# Mutating an antibody against a lysine-rich protein surface

A lysine offers a binding partner two different things: a positive charge at its tip and a flexible hydrocarbon stem beneath it. A site crowded with lysines, many of them on loops, therefore poses a mixed problem of charge, packing and backbone hydrogen bonding, all in competition with water.

Here that site belonged to a dinitrogenase iron-molybdenum cofactor biosynthesis domain-containing protein from Campylobacterales, and the binder was an antibody Fv. All structures and binding effects were predicted by computation, and none was measured experimentally.

Target: MIVFPVKTNKENASVSPLFGKAKYFAFYDGETVKIEANPYNKGSMIIDWFLSKGVDKIVIKEMGIKPFNKLKNTNIKVLYAGDDKVTTNEVIENFENNTLKLISEEELLIIVKNHKGAKAH

Starting antibody: VH: QVQLQQWGAGLLKPSETLSLTCAVYGGSFSDYTYSWIRQPPGKGLEWIGEIDDDGNTYYNPSLKSRVTISVDTSKNQFSLKLSSVTAADTAVYYCARRLFEIDEVIPENWGQGTLVTVSS VL: DVVMTQSPLSLPVTPGEPASISCRSSQSYVGYDSGNVVDWYLQKPGQSPQLLIYLNSKRVSGVPDRFSGSGSGTDFTLKISRVEAEDVGVYYCMQETADIDTFGQGTKVEIK

Folding the sequences together gives this model.
Amino acid sequence: MIVFPVKTNKENASVSPLFGKAKYFAFYDGETVKIEANPYNKGSMIIDWFLSKGVDKIVIKEMGIKPFNKLKNTNIKVLYAGDDKVTTNEVIENFENNTLKLISEEELLIIVKNHKGAKAH
Amino acid sequence: QVQLQQWGAGLLKPSETLSLTCAVYGGSFSDYTYSWIRQPPGKGLEWIGEIDDDGNTYYNPSLKSRVTISVDTSKNQFSLKLSSVTAADTAVYYCARRLFEIDEVIPENWGQGTLVTVSS
Amino acid sequence: DVVMTQSPLSLPVTPGEPASISCRSSQSYVGYDSGNVVDWYLQKPGQSPQLLIYLNSKRVSGVPDRFSGSGSGTDFTLKISRVEAEDVGVYYCMQETADIDTFGQGTKVEIK
Repeated sequence: MIVFPVKTNKENASVSPLFGKAKYFAFYDGETVKIEANPYNKGSMIIDWFLSKGVDKIVIKEMGIKPFNKLKNTNIKVLYAGDDKVTTNEVIENFENNTLKLISEEELLIIVKNHKGAKAH
Repeated sequence: QVQLQQWGAGLLKPSETLSLTCAVYGGSFSDYTYSWIRQPPGKGLEWIGEIDDDGNTYYNPSLKSRVTISVDTSKNQFSLKLSSVTAADTAVYYCARRLFEIDEVIPENWGQGTLVTVSS
Repeated sequence: DVVMTQSPLSLPVTPGEPASISCRSSQSYVGYDSGNVVDWYLQKPGQSPQLLIYLNSKRVSGVPDRFSGSGSGTDFTLKISRVEAEDVGVYYCMQETADIDTFGQGTKVEIK
């Protein structure tokens, strides 16, 4: 199962540039997409939530230090959504075609170090 | 402080096109959803539709054939067009901006409202 | 078509007493398999609507903690633990779905 943050709960919503403060997450099990509201305010609780749902891959644009530290203790793989705006359907298509970039721990740490509270006003 | 200001013609004849514009001041225009809501005099709120910052639109099915919402990012503006108006379209029209983020101090902003009257 | 049924439509209250407003959605799923999400608004006399609660239960900063939202599936509730005079106005629920957003009819809260 893969998960990624989305900006709205609308059909084909765009991937959120946020992670811990994203309003919604899309869960894709290989057949259907389920969009759920983020029930938490803390990134580490989000990772535990993903584990409870059987998530093994996440697709992101950014991540904070707390979810990063939690993620390191898991087998969850991190894929990069890219720099451009991308929709739910595009993420799923790219996942099915194996065209999403797998992020190494070193690359993810760079993203985390550049994190400034998840806002680009 | 972020503020939404809206304007447009307030008096229309039947069959004309309602056209309203909403501008965002004191803040960023990107990374938000923009919506239009209306309220007939003495009645409840009706969601008209929204546009996200990628240009995807979502419209109330009862209005979909007559509604266009668009964005002009160079002016920090978004607009509503409602074609073929009738007296039933008489309402106060609101624009609104909604954040994609939790834990914001002000997660949503509304315009002041514009009364649009369609003559009978 | 999604319909939000709000009850009661009129709610006279005595200051200091609790109040409860419920909303029911006609649909639990539209488009993607997303859970229904409800936001709550207050429109005070002569004002634009203001958001109180979003994503079912998250309170907007500055909204008093006497306001709480709860619910899931098709049934949602706004509670005011102790009504104050400044709480008068019309309360609306709004359901966010995969395709559209839909307001309830409104609940007029007034001091009796």

Numbering runs sequentially along each chain. Antibody residues are marked heavy or light, and unmarked residues belong to the target. Each mutant was made from the running best and compared with it.

## Heavy I102P + light D33M

This mutant ranked far worse than the starting antibody and had no reliable pose. Heavy I102, in CDR-H3, had rested against K21, K23 and N41 and shared a backbone hydrogen bond with K21, while light D33 had no stable contact. Proline lacks an amide hydrogen and may have disrupted that backbone pairing.

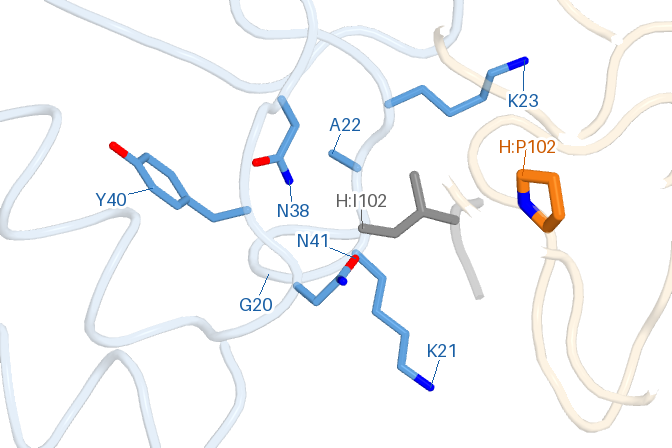
Heavy I102P near K21, K23 and N41, with the old side chain gray, the new one orange and target residues blue. Here and below, any dashes link polar atoms that lie close in one sampled model; the text follows the consensus of the predictions, so the two can differ.

## Heavy D103R + light E96H

These mutations were predicted to improve binding, and both entered the running best. Heavy position 103 went from grazing N41 to grazing K21. In CDR-L3, light H96 kept the backbone hydrogen bond to N9 but lost the bond to Y24. Those changes hardly explained the gain, although elsewhere heavy W47 met K10 and heavy D52 bonded to S14.

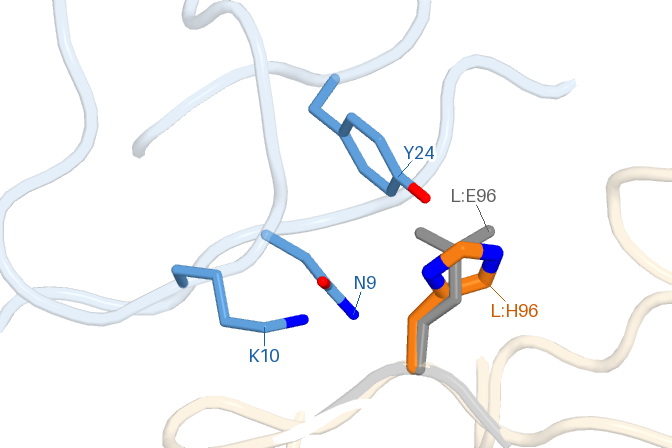
Light E96H beside N9, K10 and Y24.

## Light Y32W + light D101R

The pair was predicted to impair binding severely, leaving no dependable pose. Light Y32 had leaned on K34, and light D101 had formed a salt bridge with K10. Arginine probably repelled that lysine, though the bulkier tryptophan could also have interfered.

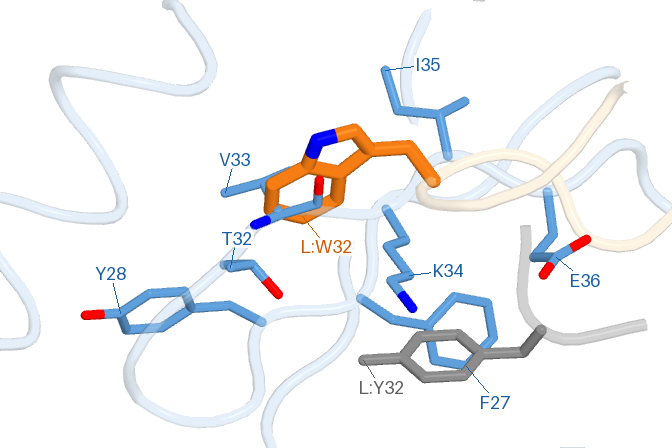
Light Y32W, overlaid on the earlier pose, near F27, K34 and E36.

## Heavy D31G + light A98P

This combination outperformed the running best in silico and replaced it. Heavy position 31, in CDR-H1, made no lasting contact before or after. Light P98 preserved the backbone hydrogen bond with E11. Proline may have steadied CDR-L3, but the two mutations' effects could not be separated.

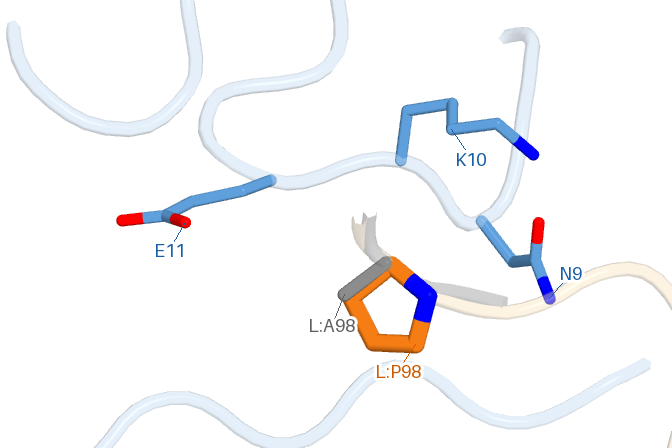
Light A98P alongside N9, K10 and E11.

## Heavy L99G + light T97S

The mutant ranked better and became the running best. Both smaller residues kept their backbone hydrogen bonds, heavy G99 to K23 and light S97 to K10. Nearby, heavy F100 regained a backbone bond with K23 that the previous step had cost, and heavy I102 and heavy R103 settled against K21 and N41, respectively. Trimming side chains perhaps let CDR-H3 sit more snugly.

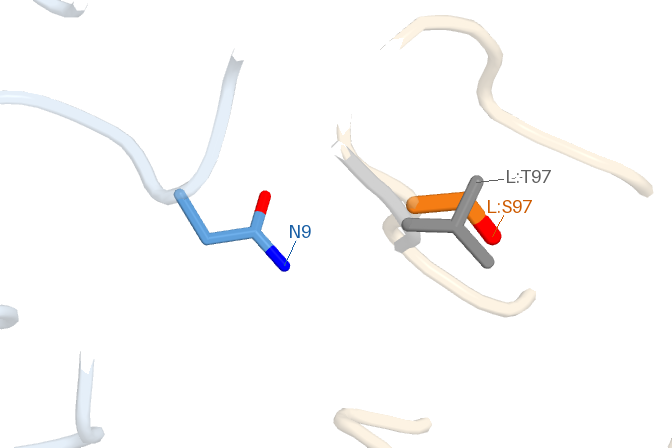
Light T97S next to N9.

## Heavy E101D + light I100Q

Predicted binding was essentially unchanged, so the running best stayed. The shorter heavy D101 still touched L18 and K21 but lost the salt bridge to K21, suggesting that this bridge was dispensable. Light position 100 only brushed K10 with either side chain.

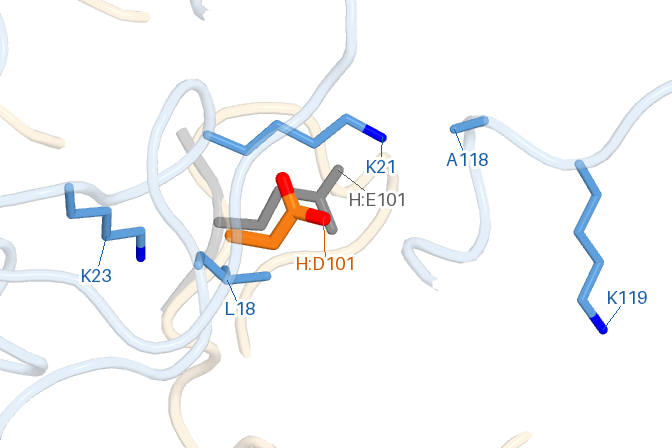
Heavy E101D near L18, K21 and K23.

## Heavy F100W + heavy R103S

This pair ranked about level and was not kept. Heavy W100 retained the K7 packing and the backbone bond with K23 while also reaching P17. Heavy S103 gave up the N41 contact. A larger aromatic ring seemed tolerable, though a gain and a loss might have cancelled.

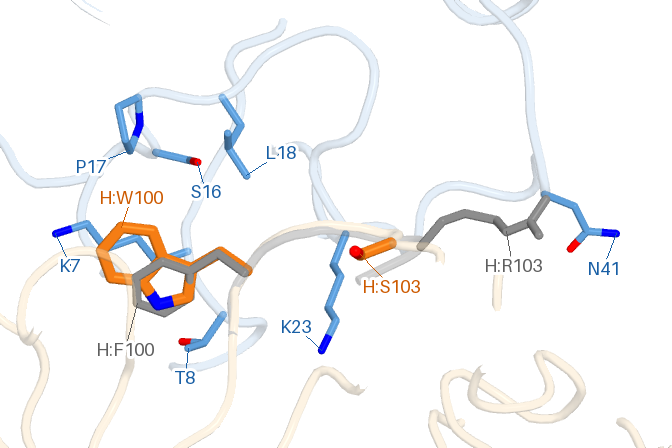
Heavy F100W + heavy R103S with K7, P17, K23 and N41.

## Heavy E101D + light D101A

The mutant was predicted to bind far worse. Light A101 lost the K10 salt bridge, heavy D101 touched only L18, and the pose shifted. Because heavy E101D had been tolerated with another partner, the likelier cause was removal of the light-chain carboxylate.

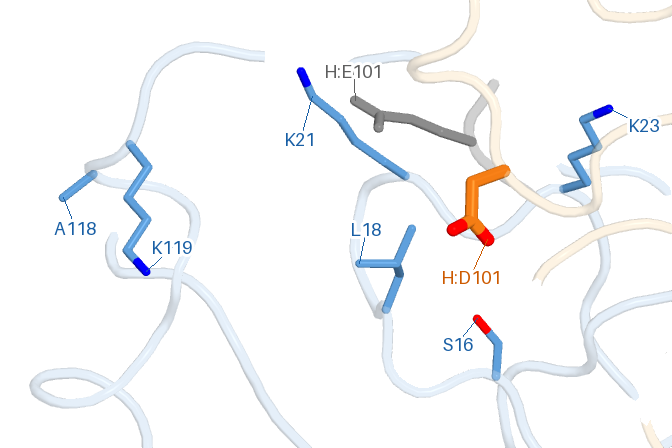
Heavy E101D among S16, L18 and K21.

## Heavy D54Q + heavy I102Y

By the score, this mutant was far inferior, and its pose was uncertain. Heavy D54, in CDR-H2, had formed a salt bridge with K7 and contacted S14 and K85, while heavy I102 had nestled against K21, K23 and N38. Either the lost charge or the larger ring could have been responsible.

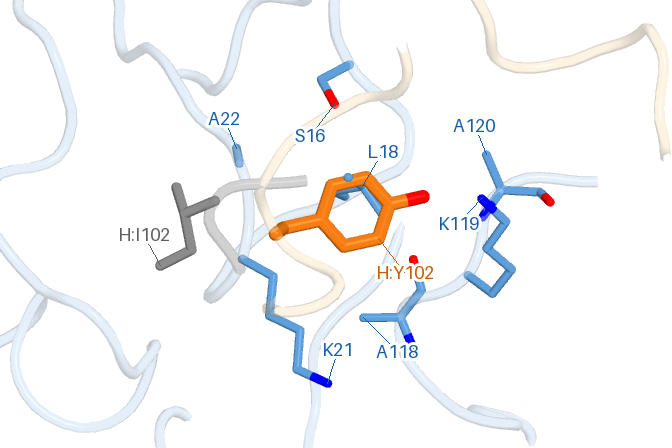
Heavy I102Y, overlaid on the earlier pose, near L18, K21 and A22.

## Heavy D52S + heavy F100L

These mutations underperformed in silico. Heavy S52 dropped the hydrogen bond to S14, and heavy L100 still lay against K7 but lost its backbone bond with K23. Serine may have been too short, and leucine may have positioned the loop less well than a flat ring.

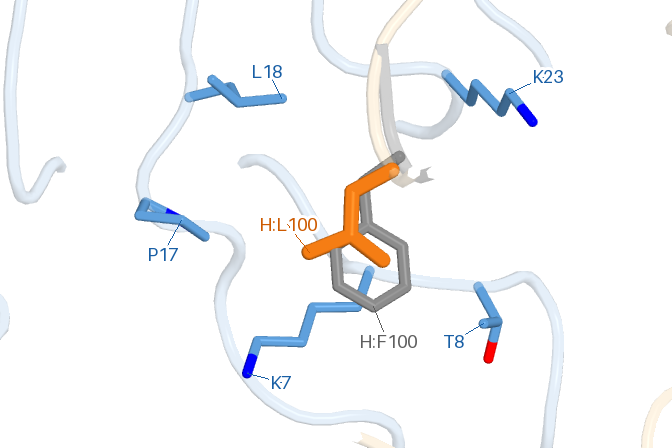
Heavy F100L near K7, P17 and K23.

## Heavy D52H + heavy Y58D

This CDR-H2 mutant ranked far worse and could not be placed reliably. Heavy D52 had bonded to S14, while heavy Y58 had lain against K10 and bonded to the backbone of E11 and N12. Aspartate probably could not replace tyrosine's reach and broad surface, though the histidine may have contributed too.

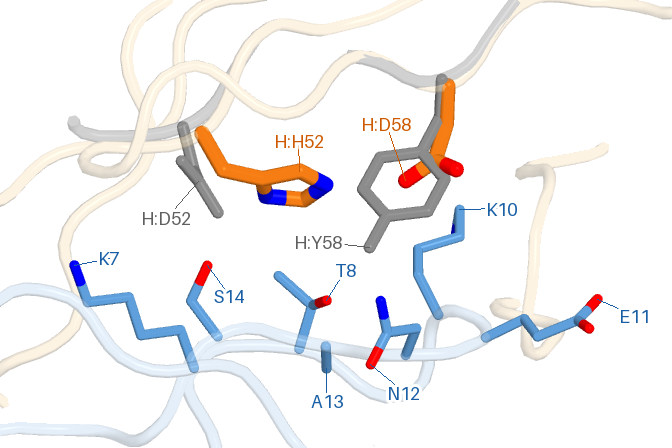
Heavy D52H + heavy Y58D, overlaid on the earlier pose, near K10, E11, N12 and S14.

## Heavy F100V + light S97H

The pair was predicted to impair binding. Light H97 maintained the backbone bond to K10. Heavy V100, like leucine before it, kept the K7 contact but lost the backbone bond with K23, again suggesting a preference for an aromatic residue.

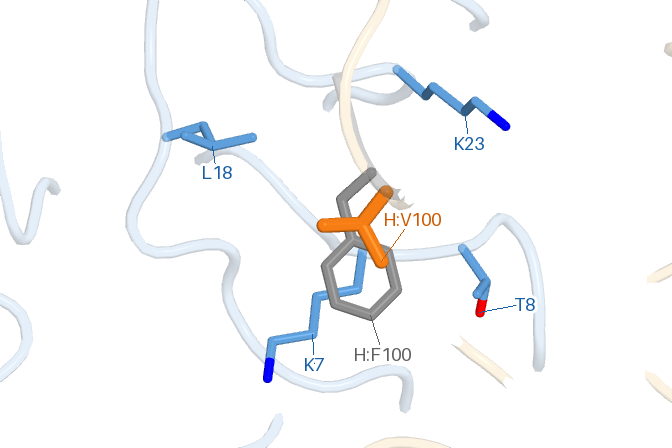
Heavy F100V beside K7, L18 and K23.

## Heavy R98Y + light D101Y

This mutant underperformed by a wide margin in silico. Heavy position 98 exchanged a glancing contact with K23 for packing against T8. Light Y101 rested on K10 but could form no salt bridge, so packing apparently did not substitute for charge there.

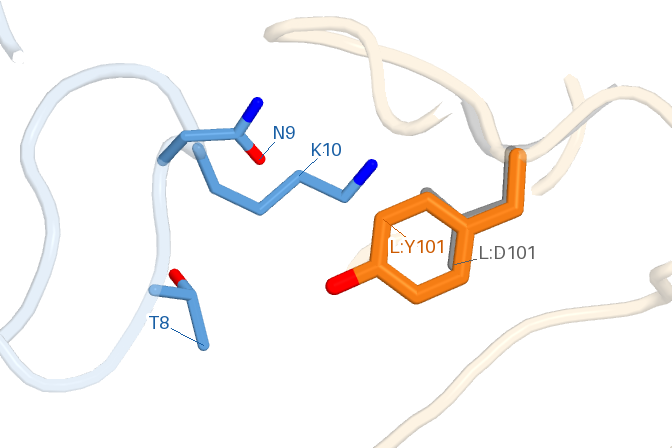
Light D101Y with T8, N9 and K10.

## Heavy Y32M + heavy I102L

The result was predicted to bind far worse. Heavy position 32 had no persistent contact in either form, and heavy L102 kept isoleucine's contacts while adding A22. These local contacts did not explain the drop, although hydrogen bonds to S14, N12 and E36 were lost or rearranged elsewhere.

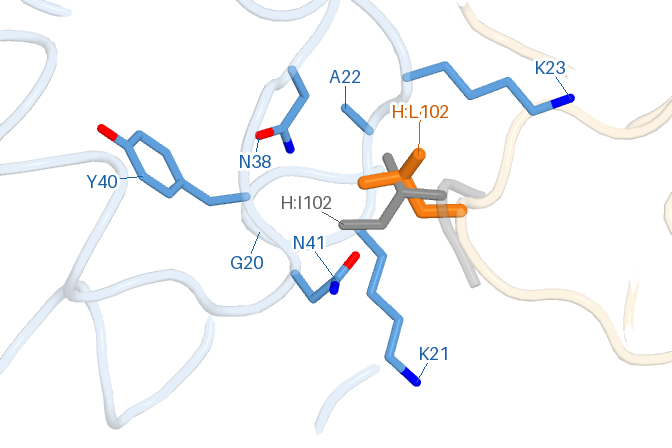
Heavy I102L near K21, A22, K23 and N38.

## Heavy G31D + heavy F100E

This combination was inferior by the score. The restored heavy D31 gained a backbone bond to K7. Heavy E100 touched K7, L18 and K23 and bonded to S16 and the K23 backbone, but the backbone-to-backbone pairing disappeared. The cost of stripping water from a carboxylate, or heavy D54's lost salt bridge with K7, may have outweighed the additions.

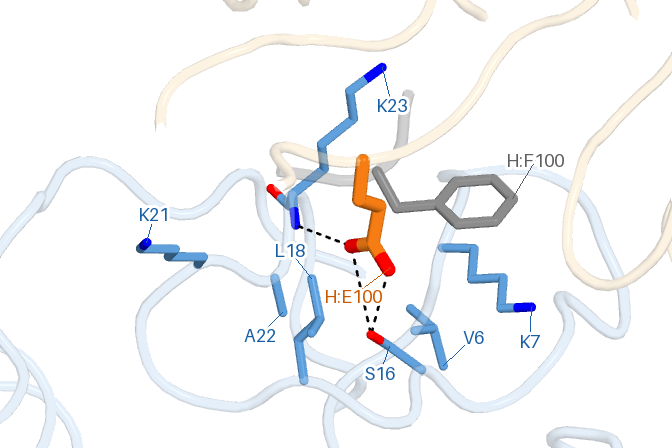
Heavy F100E among K7, S16, L18 and K23.

## Heavy D53K + light H96S

The mutant ranked far worse, with no trustworthy pose. Heavy D53 had formed a salt bridge with K7, and light H96 a backbone bond to N9. Setting a lysine opposite K7 plausibly turned attraction into repulsion, though the serine's effect was not isolated.

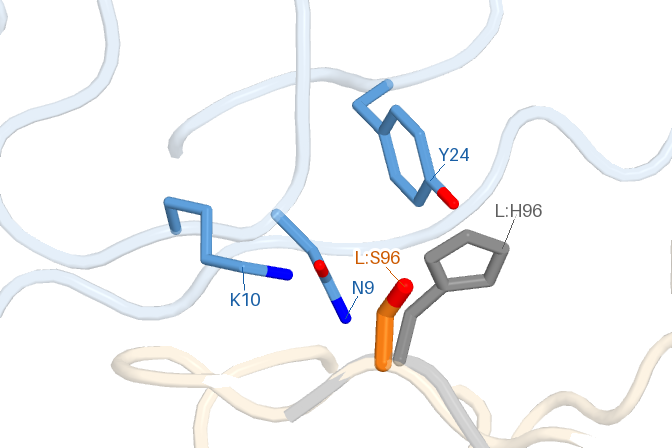
Light H96S near N9, K10 and Y24.

## Heavy F100E + light Y29H

Together these were predicted to impair binding greatly. Heavy E100 again traded backbone pairing with K23 for other polar contacts, and in CDR-L1, light H29 lost tyrosine's hydrogen bond to the I35 backbone. The steeper fall than with the earlier heavy F100E mutant hinted that this tyrosine mattered.

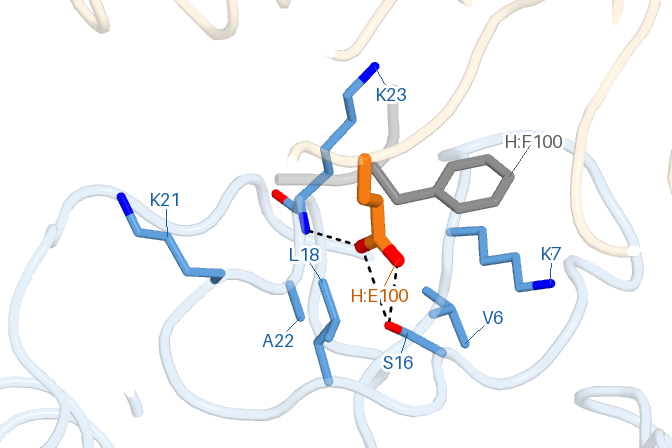
Heavy F100E with K7, S16, A22 and K23.

## What the predictions favored

The best design carried heavy D31G + heavy L99G + heavy D103R + light E96H + light T97S + light A98P. It ranked far better than the start, with a confidently modelled interface.

Final antibody: VH: QVQLQQWGAGLLKPSETLSLTCAVYGGSFSGYTYSWIRQPPGKGLEWIGEIDDDGNTYYNPSLKSRVTISVDTSKNQFSLKLSSVTAADTAVYYCARRGFEIREVIPENWGQGTLVTVSS VL: DVVMTQSPLSLPVTPGEPASISCRSSQSYVGYDSGNVVDWYLQKPGQSPQLLIYLNSKRVSGVPDRFSGSGSGTDFTLKISRVEAEDVGVYYCMQHSPDIDTFGQGTKVEIK

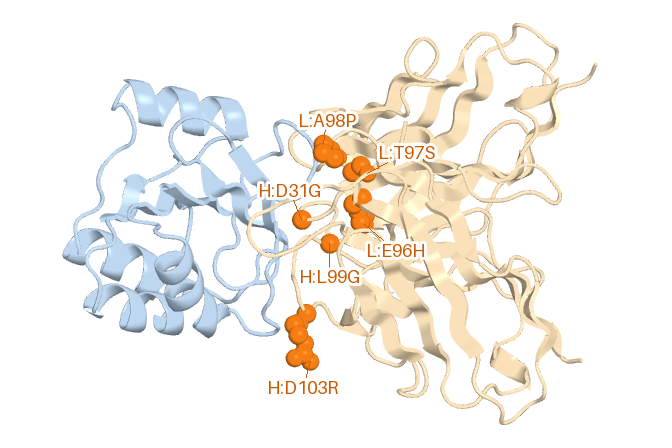
The final complex, with the target pale blue, the antibody pale orange and mutated side chains as orange spheres.

The predictions favored carboxylates facing particular lysines: light D101 at K10, and heavy D53 and heavy D54 at K7. Light D101 had the strongest case, since every mutant replacing it ranked far worse. They also favored an aromatic residue at heavy 100 against K7, tyrosine at heavy 58 against K10, isoleucine at heavy 102, and hydrogen-bonding side chains at heavy D52 and light Y29.

Backbone hydrogen bonds held CDR-H3 to K21 and K23, and CDR-L3 to N9 through E11. Compact residues at heavy 99, light 97 and light 98 suited that arrangement.

The predictions disfavored removing or reversing the charges facing K7 and K10, placing aliphatic or acidic residues at heavy 100, and replacing heavy I102, even with leucine. Because mutations always came in pairs, each single-position preference remains an inference.